# Mutating a minibinder against PTS sugar transporter subunit IIA

The target is PTS sugar transporter subunit IIA from Anaerolineae.

Target sequence: MLELRDVINENMILLDLKIEKKEEVIEILVDLLGQNEKLTSKALFLKSVYDREELLSTYCGSDIAIPHGISKAVKEPAVCFARTNEISWSGPEEKVHFVFLLAVPDSKNDKDPQHLKLLSSIATLILEEQVREIWERATNKKQILESLELAVKNL

Starting binder sequence: SERRRRLLQDLFDEQTAFYRIILVIEEKEKAVERIIASGGGSEELEAALARIRRQKRRARRFLEAMQRGYFALLEEIDAEGEDD

A model of the two together, with the target as the first chain:
């Protein structure tokens, strides 16, 4: 199984981010991916994220959203994490405090689908109740990274 | 359109991810049920079973929402293909 630790590091984690709406956090995290040399075009990747989000909200319950995009502008699989103030995602009932932005290369090779492995890892993580409490109390980025490994092992 | 077909694949992959997770949750559920049935039950195991069943219900609800989105998009693509 693809390990989240292979696609996220401390440079891709933002704690205590203050935002007003979902577009703001998405754009900040796309910029972060660009700064970490994961993208050939921020504009193309951002469009793919908005296209997916517009179709069906990526709110996953438990204060979590997983905006993501499959794009030729992505060099390699990557994930950003943000802990934010509480915002409404795609409606007033969708309260979000934790955001995972997933960047997935647009590969025509369906026999080795990295995006499926990455989505499976994130989905596993979002169902784990104890991990969310760790994210809430974390005081540094290493605690976030350690929690991702623990949640994968517990499944 | 090409854009909509890529989104359709994205939704299909999301559904697949949750199907796989539901299978894992069901395996855990059965393991706990077997321990309880063999006389190893406790308040702690009953609480664990309740948590596992909540996880399964949440995963199923999310999968159902994705399925609705997938079929709605498929219907839009089919309507586009009916142009003369």
């Amino acid at each position: 199984m693809l390990e989240l630790r292979d696609v996220i590091n401390e440079n891709m984690i933002l704690l205590d981010l203050k935002i007003e709406k979902k577009e703001e956090v998405i754009e900040i995290l796309v910029d972060l991916l660009g700064q970490n040399e994961k993208l050939t075009s921020k504009a193309l990747f951002l469009k793919s994220v908005y296209d997916r989000e517009e179709l069906l909200s990526t709110y996953c319950g438990s204060d979590i959203a997983i905006p993501h995009g499959i794009s030729k502008a992505v060099k390699e699989p990557a994930v950003c994490f943000a802990r934010t103030n509480e915002i409404s995602w795609s409606g007033p009932e969708e309260k979000v405090h934790f955001v995972f932005l997933l960047a997935v290369p647009d590969s025509k090779n369906d026999k080795d689908p990295q995006h499926l492995k990455l989505l499976s890892s994130i989905a596993t993580l979002i169902l784990e109740e104890q991990v969310r409490e760790i994210w809430e109390r974390a005081t540094n980025k290493k605690q976030i990274l350690e929690s991702l490994e623990l949640a994968v092992k517990n499944l | 359109s090409e854009r909509r077909r890529r989104l359709l694949q994205d939704l299909f992959d999301e559904q697949t991810a949750f199907y796989r997770i539901i299978l894992v949750i069901e395996e855990k559920e059965k393991a706990v049920e077997r321990i309880i049935a063999s006389g190893g039950g406790s308040e702690e195991l009953e609480a664990a079973l309740a948590r596992i069943r909540r996880q399964k219900r949440r995963a199923r609800r999310f999968l159902e929402a994705m399925q609705r989105g997938y079929f709605a998009l498929l219907e839009e693509i089919d309507a586009e293909g009916e142009d003369d």

All structures and binding changes here are computed, not measured, and reflect how a prediction model judges each variant's interface.

## Candidate 1: Glu14His

Glu14His, in the binder's first helix, sends computed binding far below that of the starting design, the initial reference. Glu14 forms a salt bridge with target Arg52, hydrogen-bonds to His68 and rests against His68 and Leu119. With histidine, the binder cannot be placed reliably. Losing the negative charge beside Arg52 is a likely cause, and the reference keeps Glu14.

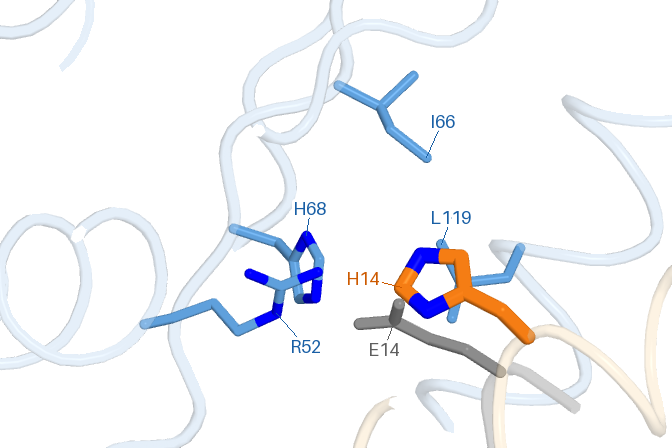
Glu14His near target Arg52, Ile66, His68 and Leu119, with the old side chain gray, the new one orange and target residues blue. In every panel, a dashed line is a polar contact in that particular model; the text counts only contacts that most of the models share.

## Candidate 2: Leu73Tyr

With Leu73Tyr, in the second helix, computed binding goes down. Leu73 makes a hydrophobic contact with target Leu55, whereas the tyrosine variant has no dependable bound arrangement. A larger ring with a polar tip may fit this spot poorly. The mutation is dropped.

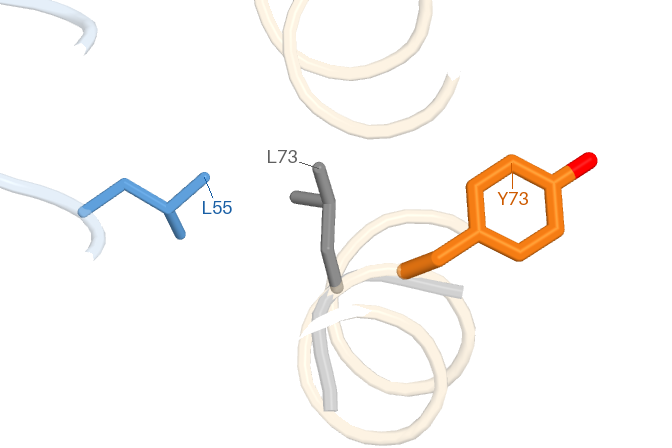
Leu73Tyr beside target Leu55, with the variant superimposed on the earlier design's pose.

## Candidate 3: Glu27Lys/Phe62Trp

Glu27Lys/Phe62Trp raises computed binding. Position 27, in the first helix, makes no consistent target contact with either side chain. In the second helix, Phe62 lies against target Cys60, and Trp62 keeps that contact while reaching Ile126. The broader ring plausibly covers more nonpolar surface, although neither mutation is tested alone. Both enter the new reference.

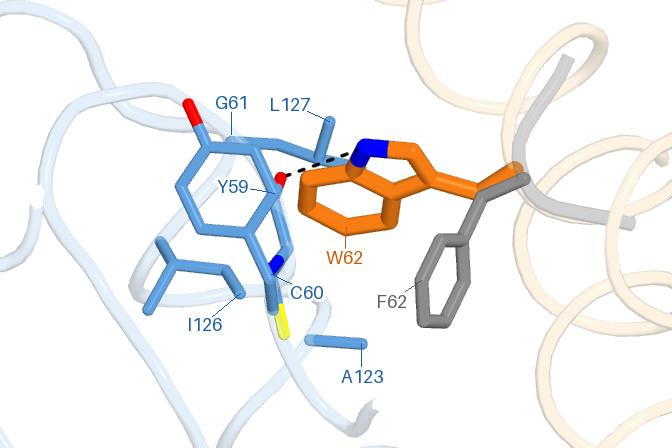
Phe62Trp among target Tyr59, Cys60, Gly61, Ala123, Ile126 and Leu127.

## Candidate 4: Ile25Leu/Arg51Trp

Combining Ile25Leu in the first helix with Arg51Trp in the second lowers computed binding. Residue 25 only grazes target Leu127 either way. Arg51 brushes target Glu129, while Trp51 settles against Leu127 and Glu128. Binder Asp10 gains hydrogen bonds to target His68 and His115, but binder Gln55 loses its bonds to the Leu127 backbone and Glu128, and binder Ile21 leaves Ser120. The tryptophan may displace Gln55, though the two mutations' effects cannot be separated. Neither is kept.

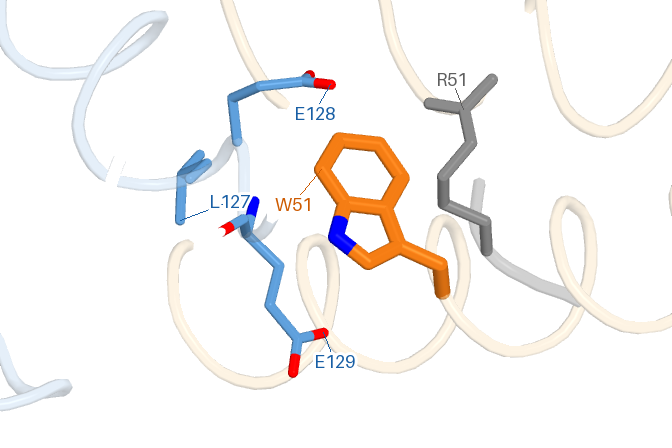
Arg51Trp next to target Leu127, Glu128 and Glu129.

## Candidate 5: Glu14His

Glu14His, now made on the reference carrying Lys27 and Trp62, again brings computed binding down. This time the contacts can be read: His14 hydrogen-bonds to target Arg52 and touches Ile66, but the salt bridge, the His68 hydrogen bond and the Leu119 contact are gone. A mostly neutral ring appears to be a poor substitute for a carboxylate that serves two polar partners. Glu14 stays.

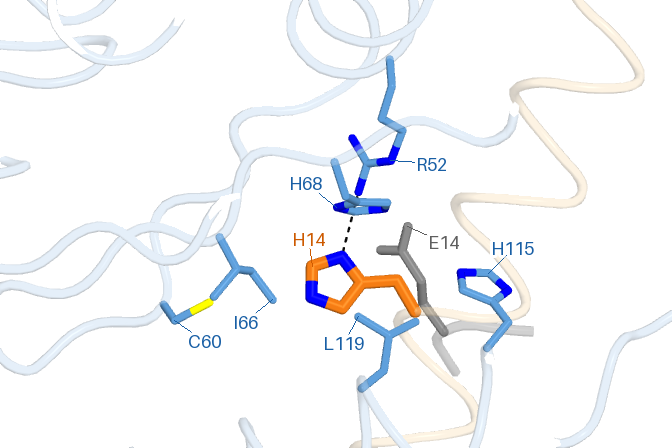
Glu14His with target Arg52, Cys60, Ile66, His68, His115 and Leu119.

## Candidate 6: Arg3Leu

Arg3Leu, near the start of the first helix, leaves computed binding about level. Arg3 forms a salt bridge with target Asp51 but also sits near the positively charged Lys47. Leu3 only skims Asp51. Removing an attraction and a repulsion together may roughly cancel out, or the position may simply matter little. The reference is unchanged.

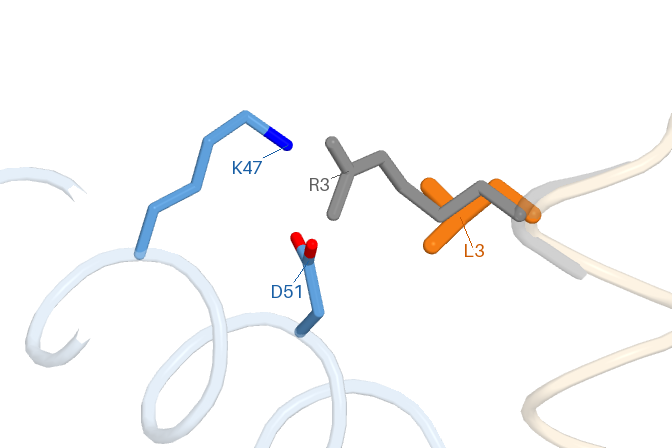
Arg3Leu near target Lys47 and Asp51.

## Candidate 7: Leu11Asn/Ile21Leu

Under Leu11Asn/Ile21Leu, both in the first helix, computed binding falls. Leu11 sits against target Leu55, which Asn11 hardly reaches. Residue 21 keeps its contact with target Ala123 and trades Ser120 for Leu127. Putting a polar amide in place of a leucine-to-leucine contact is a plausible cost, but Ile21Leu could also contribute. The pair is discarded.

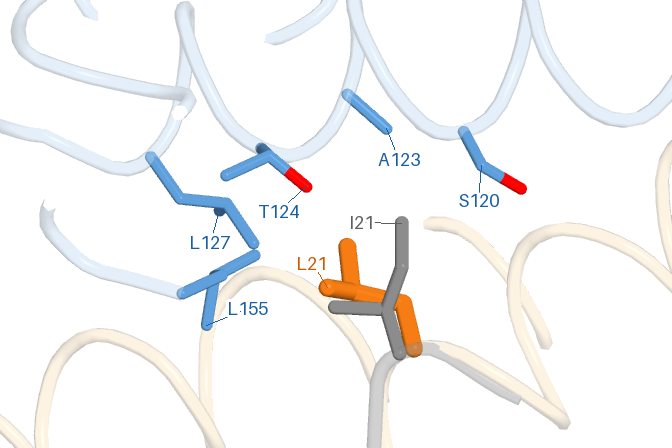
Ile21Leu among target Ser120, Ala123, Thr124, Leu127 and Leu155.

## Candidate 8: Asp13Gln

Asp13Gln makes little difference to computed binding. Asp13, in the first helix, touches target His115 and Leu116. The longer, neutral Gln13 keeps the Leu116 contact and hydrogen-bonds to His115. That bond brings no evident benefit, perhaps because it only replaces bonds to water, and Asp13 remains.

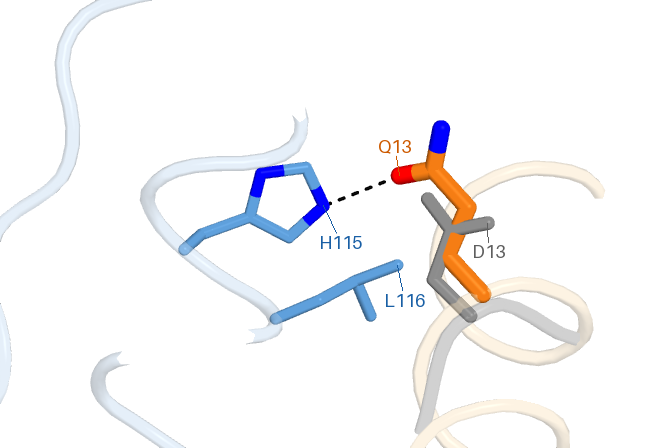
Asp13Gln beside target His115 and Leu116.

## Candidate 9: Ala59Leu

After Ala59Leu, in the second helix, computed binding holds steady. Both side chains contact target Leu127, so the added bulk finds no new partner, while binder Ile21 loses touch with target Ala123. There seems to be room for leucine but no reward for it. The reference retains alanine.

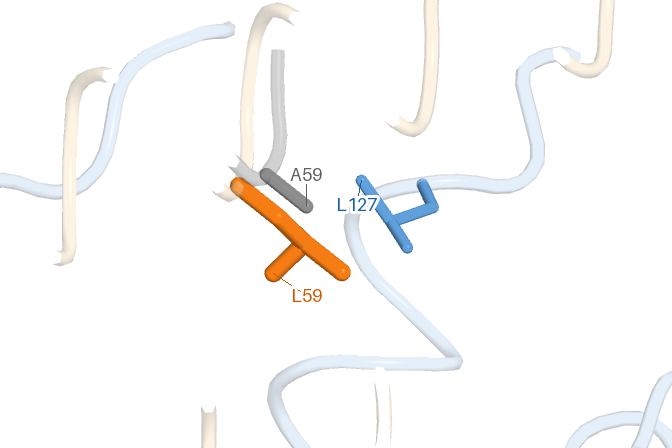
Ala59Leu next to target Leu127.

## Candidate 10: Ala17Trp

Ala17Trp takes computed binding down. Ala17, midway along the first helix, lies against target Ser120. Trp17 meets Leu116 instead, and binder Asp10 and Thr16 lose their respective contacts with target Ile70 and Leu116. The helix probably runs too close to the target here to accommodate a large ring without shifting. Ala17 is kept.

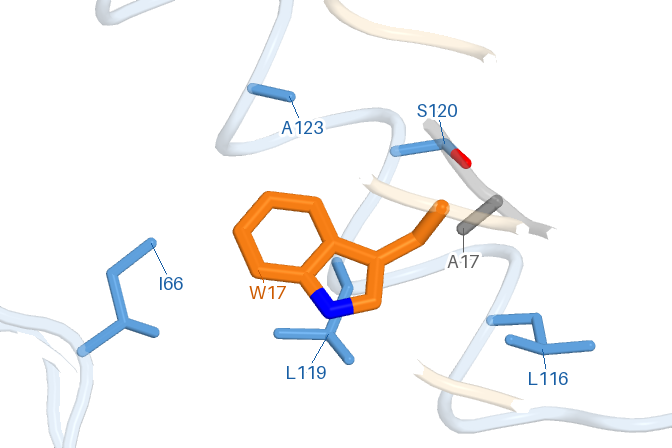
Ala17Trp among target Ile66, Leu116, Leu119, Ser120 and Ala123.

## Candidate 11: Asp10Gln

With Asp10Gln, in the first helix, computed binding goes up. Asp10 contacts only target Ile70, whereas Gln10 lies against both Ile70 and Arg52. Its extra methylene may supply reach that is more useful here than a negative charge. The gain comes despite lost contacts at binder Leu7, Thr16 and Gln55, and this candidate becomes the reference.

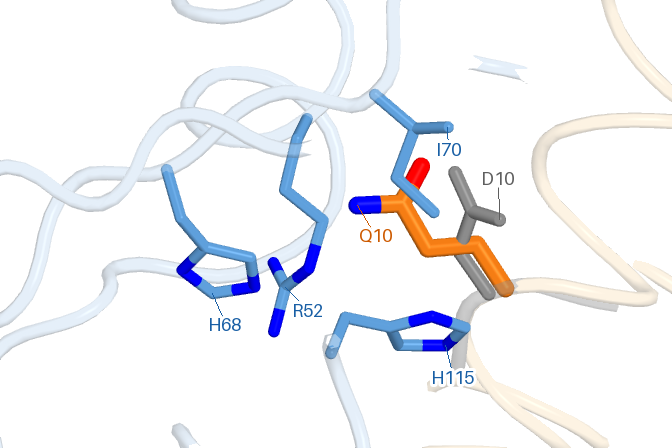
Asp10Gln with target Arg52, His68, Ile70 and His115.

## Candidate 12: Asp13Asn/Arg58Glu

Asp13Asn/Arg58Glu leaves computed binding essentially unchanged. Asn13 touches target Leu116 just as Asp13 does. In the second helix, Arg58 hydrogen-bonds to target Ser62 and leans on Leu127, while Glu58 makes only glancing contact with these and Arg132. Tolerance of a charge reversal suggests that the arginine's contacts are dispensable, unless Asn13 compensates. Neither mutation is carried forward.

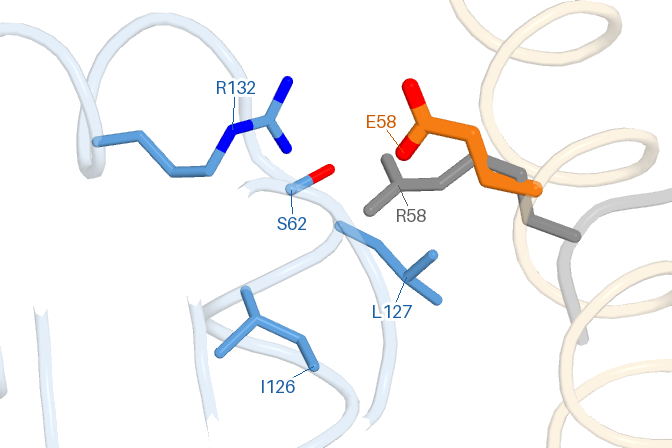
Arg58Glu near target Ser62, Ile126, Leu127 and Arg132.

## Candidate 13: Glu14Leu/Leu73Ile

For Glu14Leu/Leu73Ile, computed binding drops sharply. In the reference, Glu14 engages target Arg52 and His68, and Leu73 meets target Leu55. The variant's placement is too uncertain to assign contacts. Leucine at 14 can make neither a salt bridge nor a side-chain hydrogen bond, which fits the losses with Glu14His, but the differently branched Ile73 may share the blame. Both are rejected.

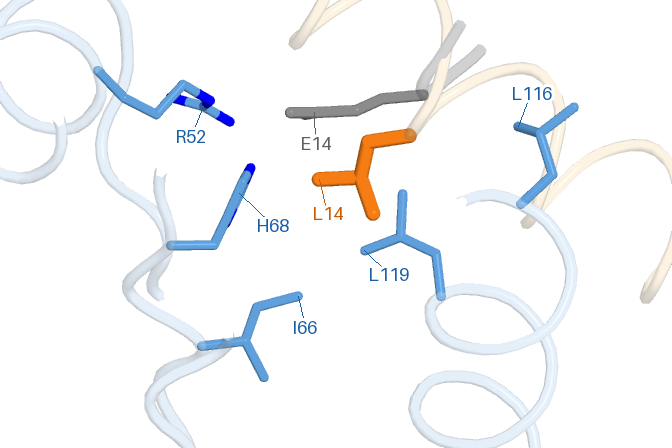
Glu14Leu with target Arg52, Ile66, His68, Leu116 and Leu119.

## Candidate 14: Asp13Glu

Asp13Glu has no appreciable effect on computed binding. The longer acid still contacts target Leu116, and binder Leu11 picks up target Leu56. Together with the glutamine and asparagine variants, this suggests that position 13 accepts acids and amides alike. The reference stands.

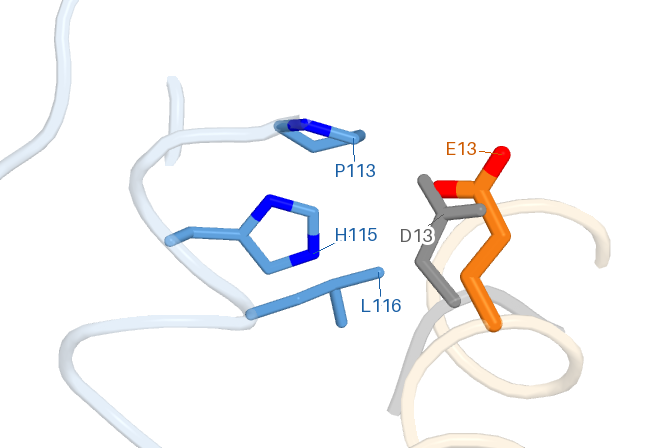
Asp13Glu beside target Pro113, His115 and Leu116.

## Candidate 15: Arg3Tyr/Arg58Lys

With Arg3Tyr/Arg58Lys, computed binding stays about where it is. Tyr3 remains against target Asp51, replacing the salt bridge with a hydrogen bond and removing the positive charge near Lys47. Lys58 reproduces arginine's hydrogen bond to target Ser62 and its contact with Leu127. These look like even exchanges, and neither is adopted.

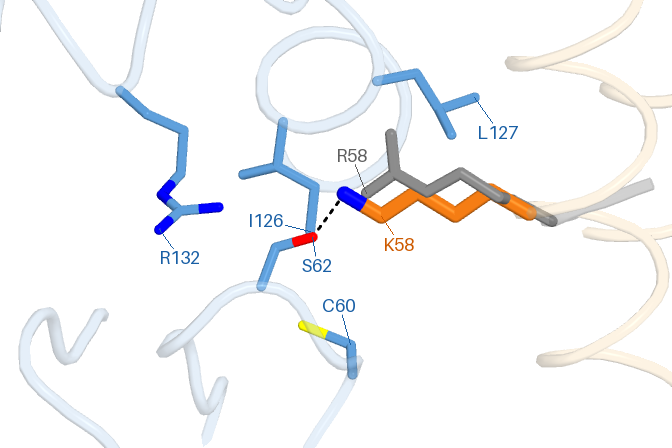
Arg58Lys among target Cys60, Ser62, Ile126, Leu127 and Arg132.

## Candidate 16: Phe18Leu

Phe18Leu, in the first helix, drives computed binding up by a large margin. Phe18 rests on target Ala123, while Leu18 only brushes Leu127, so its own contacts do not explain the gain. Elsewhere, binder Leu7, Gln10 and Leu11 gain contacts with target Arg52, His115 and Leu56, respectively, although binder Trp62 loses a hydrogen bond to the Cys60 backbone. Removing the ring may let the helix seat more snugly. Leu18 joins the reference.

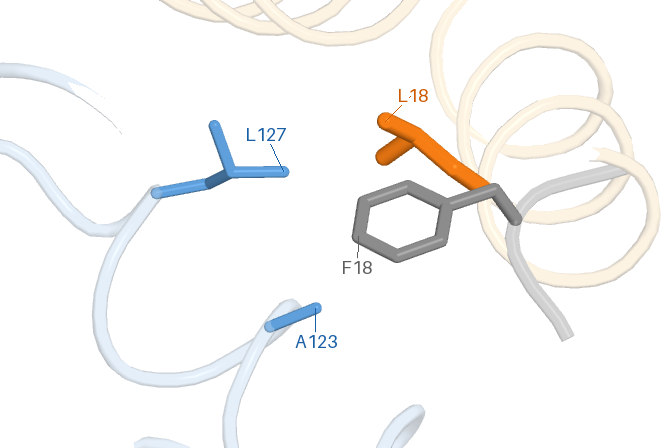
Phe18Leu next to target Ala123 and Leu127.

## Candidate 17: Leu18Tyr

Leu18Tyr sends computed binding steeply down. Tyr18 exchanges leucine's faint contact with target Leu127 for faint ones with Leu119 and Ala123. Binder Gln10 and Leu11 lose target His115 and Leu56, and the Trp62 hydrogen bond returns. This reverses several changes seen with Phe18Leu, supporting the idea that an aromatic ring here hinders the helix's fit. Leu18 stays.

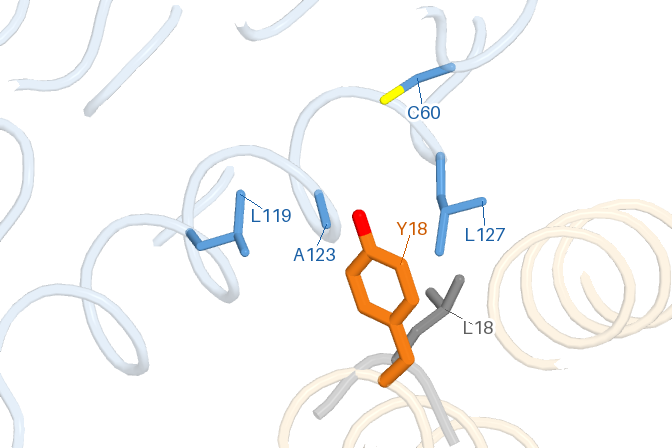
Leu18Tyr among target Cys60, Leu119, Ala123 and Leu127.

## Final design: Asp10Gln/Phe18Leu/Glu27Lys/Phe62Trp

Candidate 16 is the best design overall, with computed binding far above that of the start and a confidently predicted interface.

Final binder sequence: SERRRRLLQQLFDEQTALYRIILVIEKKEKAVERIIASGGGSEELEAALARIRRQKRRARRWLEAMQRGYFALLEEIDAEGEDD

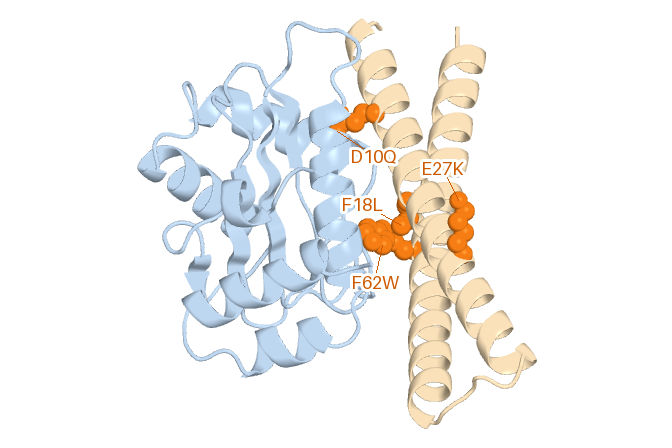
The whole final complex, with the target pale blue, the binder pale orange and side chains that differ from the start as orange spheres.

## What this target wants from a binder

On the binder's first helix, the predictions favor glutamate at 14, paired with target Arg52 and His68; every candidate that replaces it fares worse. They prefer glutamine to aspartate at 10, beside target Ile70, and alanine to tryptophan at 17. At 18 they strongly favor leucine over phenylalanine or tyrosine, even though it hardly meets the target.

Nonpolar contacts also appear to carry the interface. The favored designs keep leucines at binder positions 11 and 73 against target Leu55, and Trp62 ends up covering target Cys60, Ile66, Ala123, Ile126 and Leu127. The evidence for 11 and 62 comes only from paired mutations.

Binder positions 3, 13, 58 and 59 tolerate the substitutions tried without predicted gain. The changes to avoid, by these predictions, are removing the acid at 14, placing aromatic rings at 17, 18 or 73 and, less certainly, making 11 polar or putting tryptophan at 51.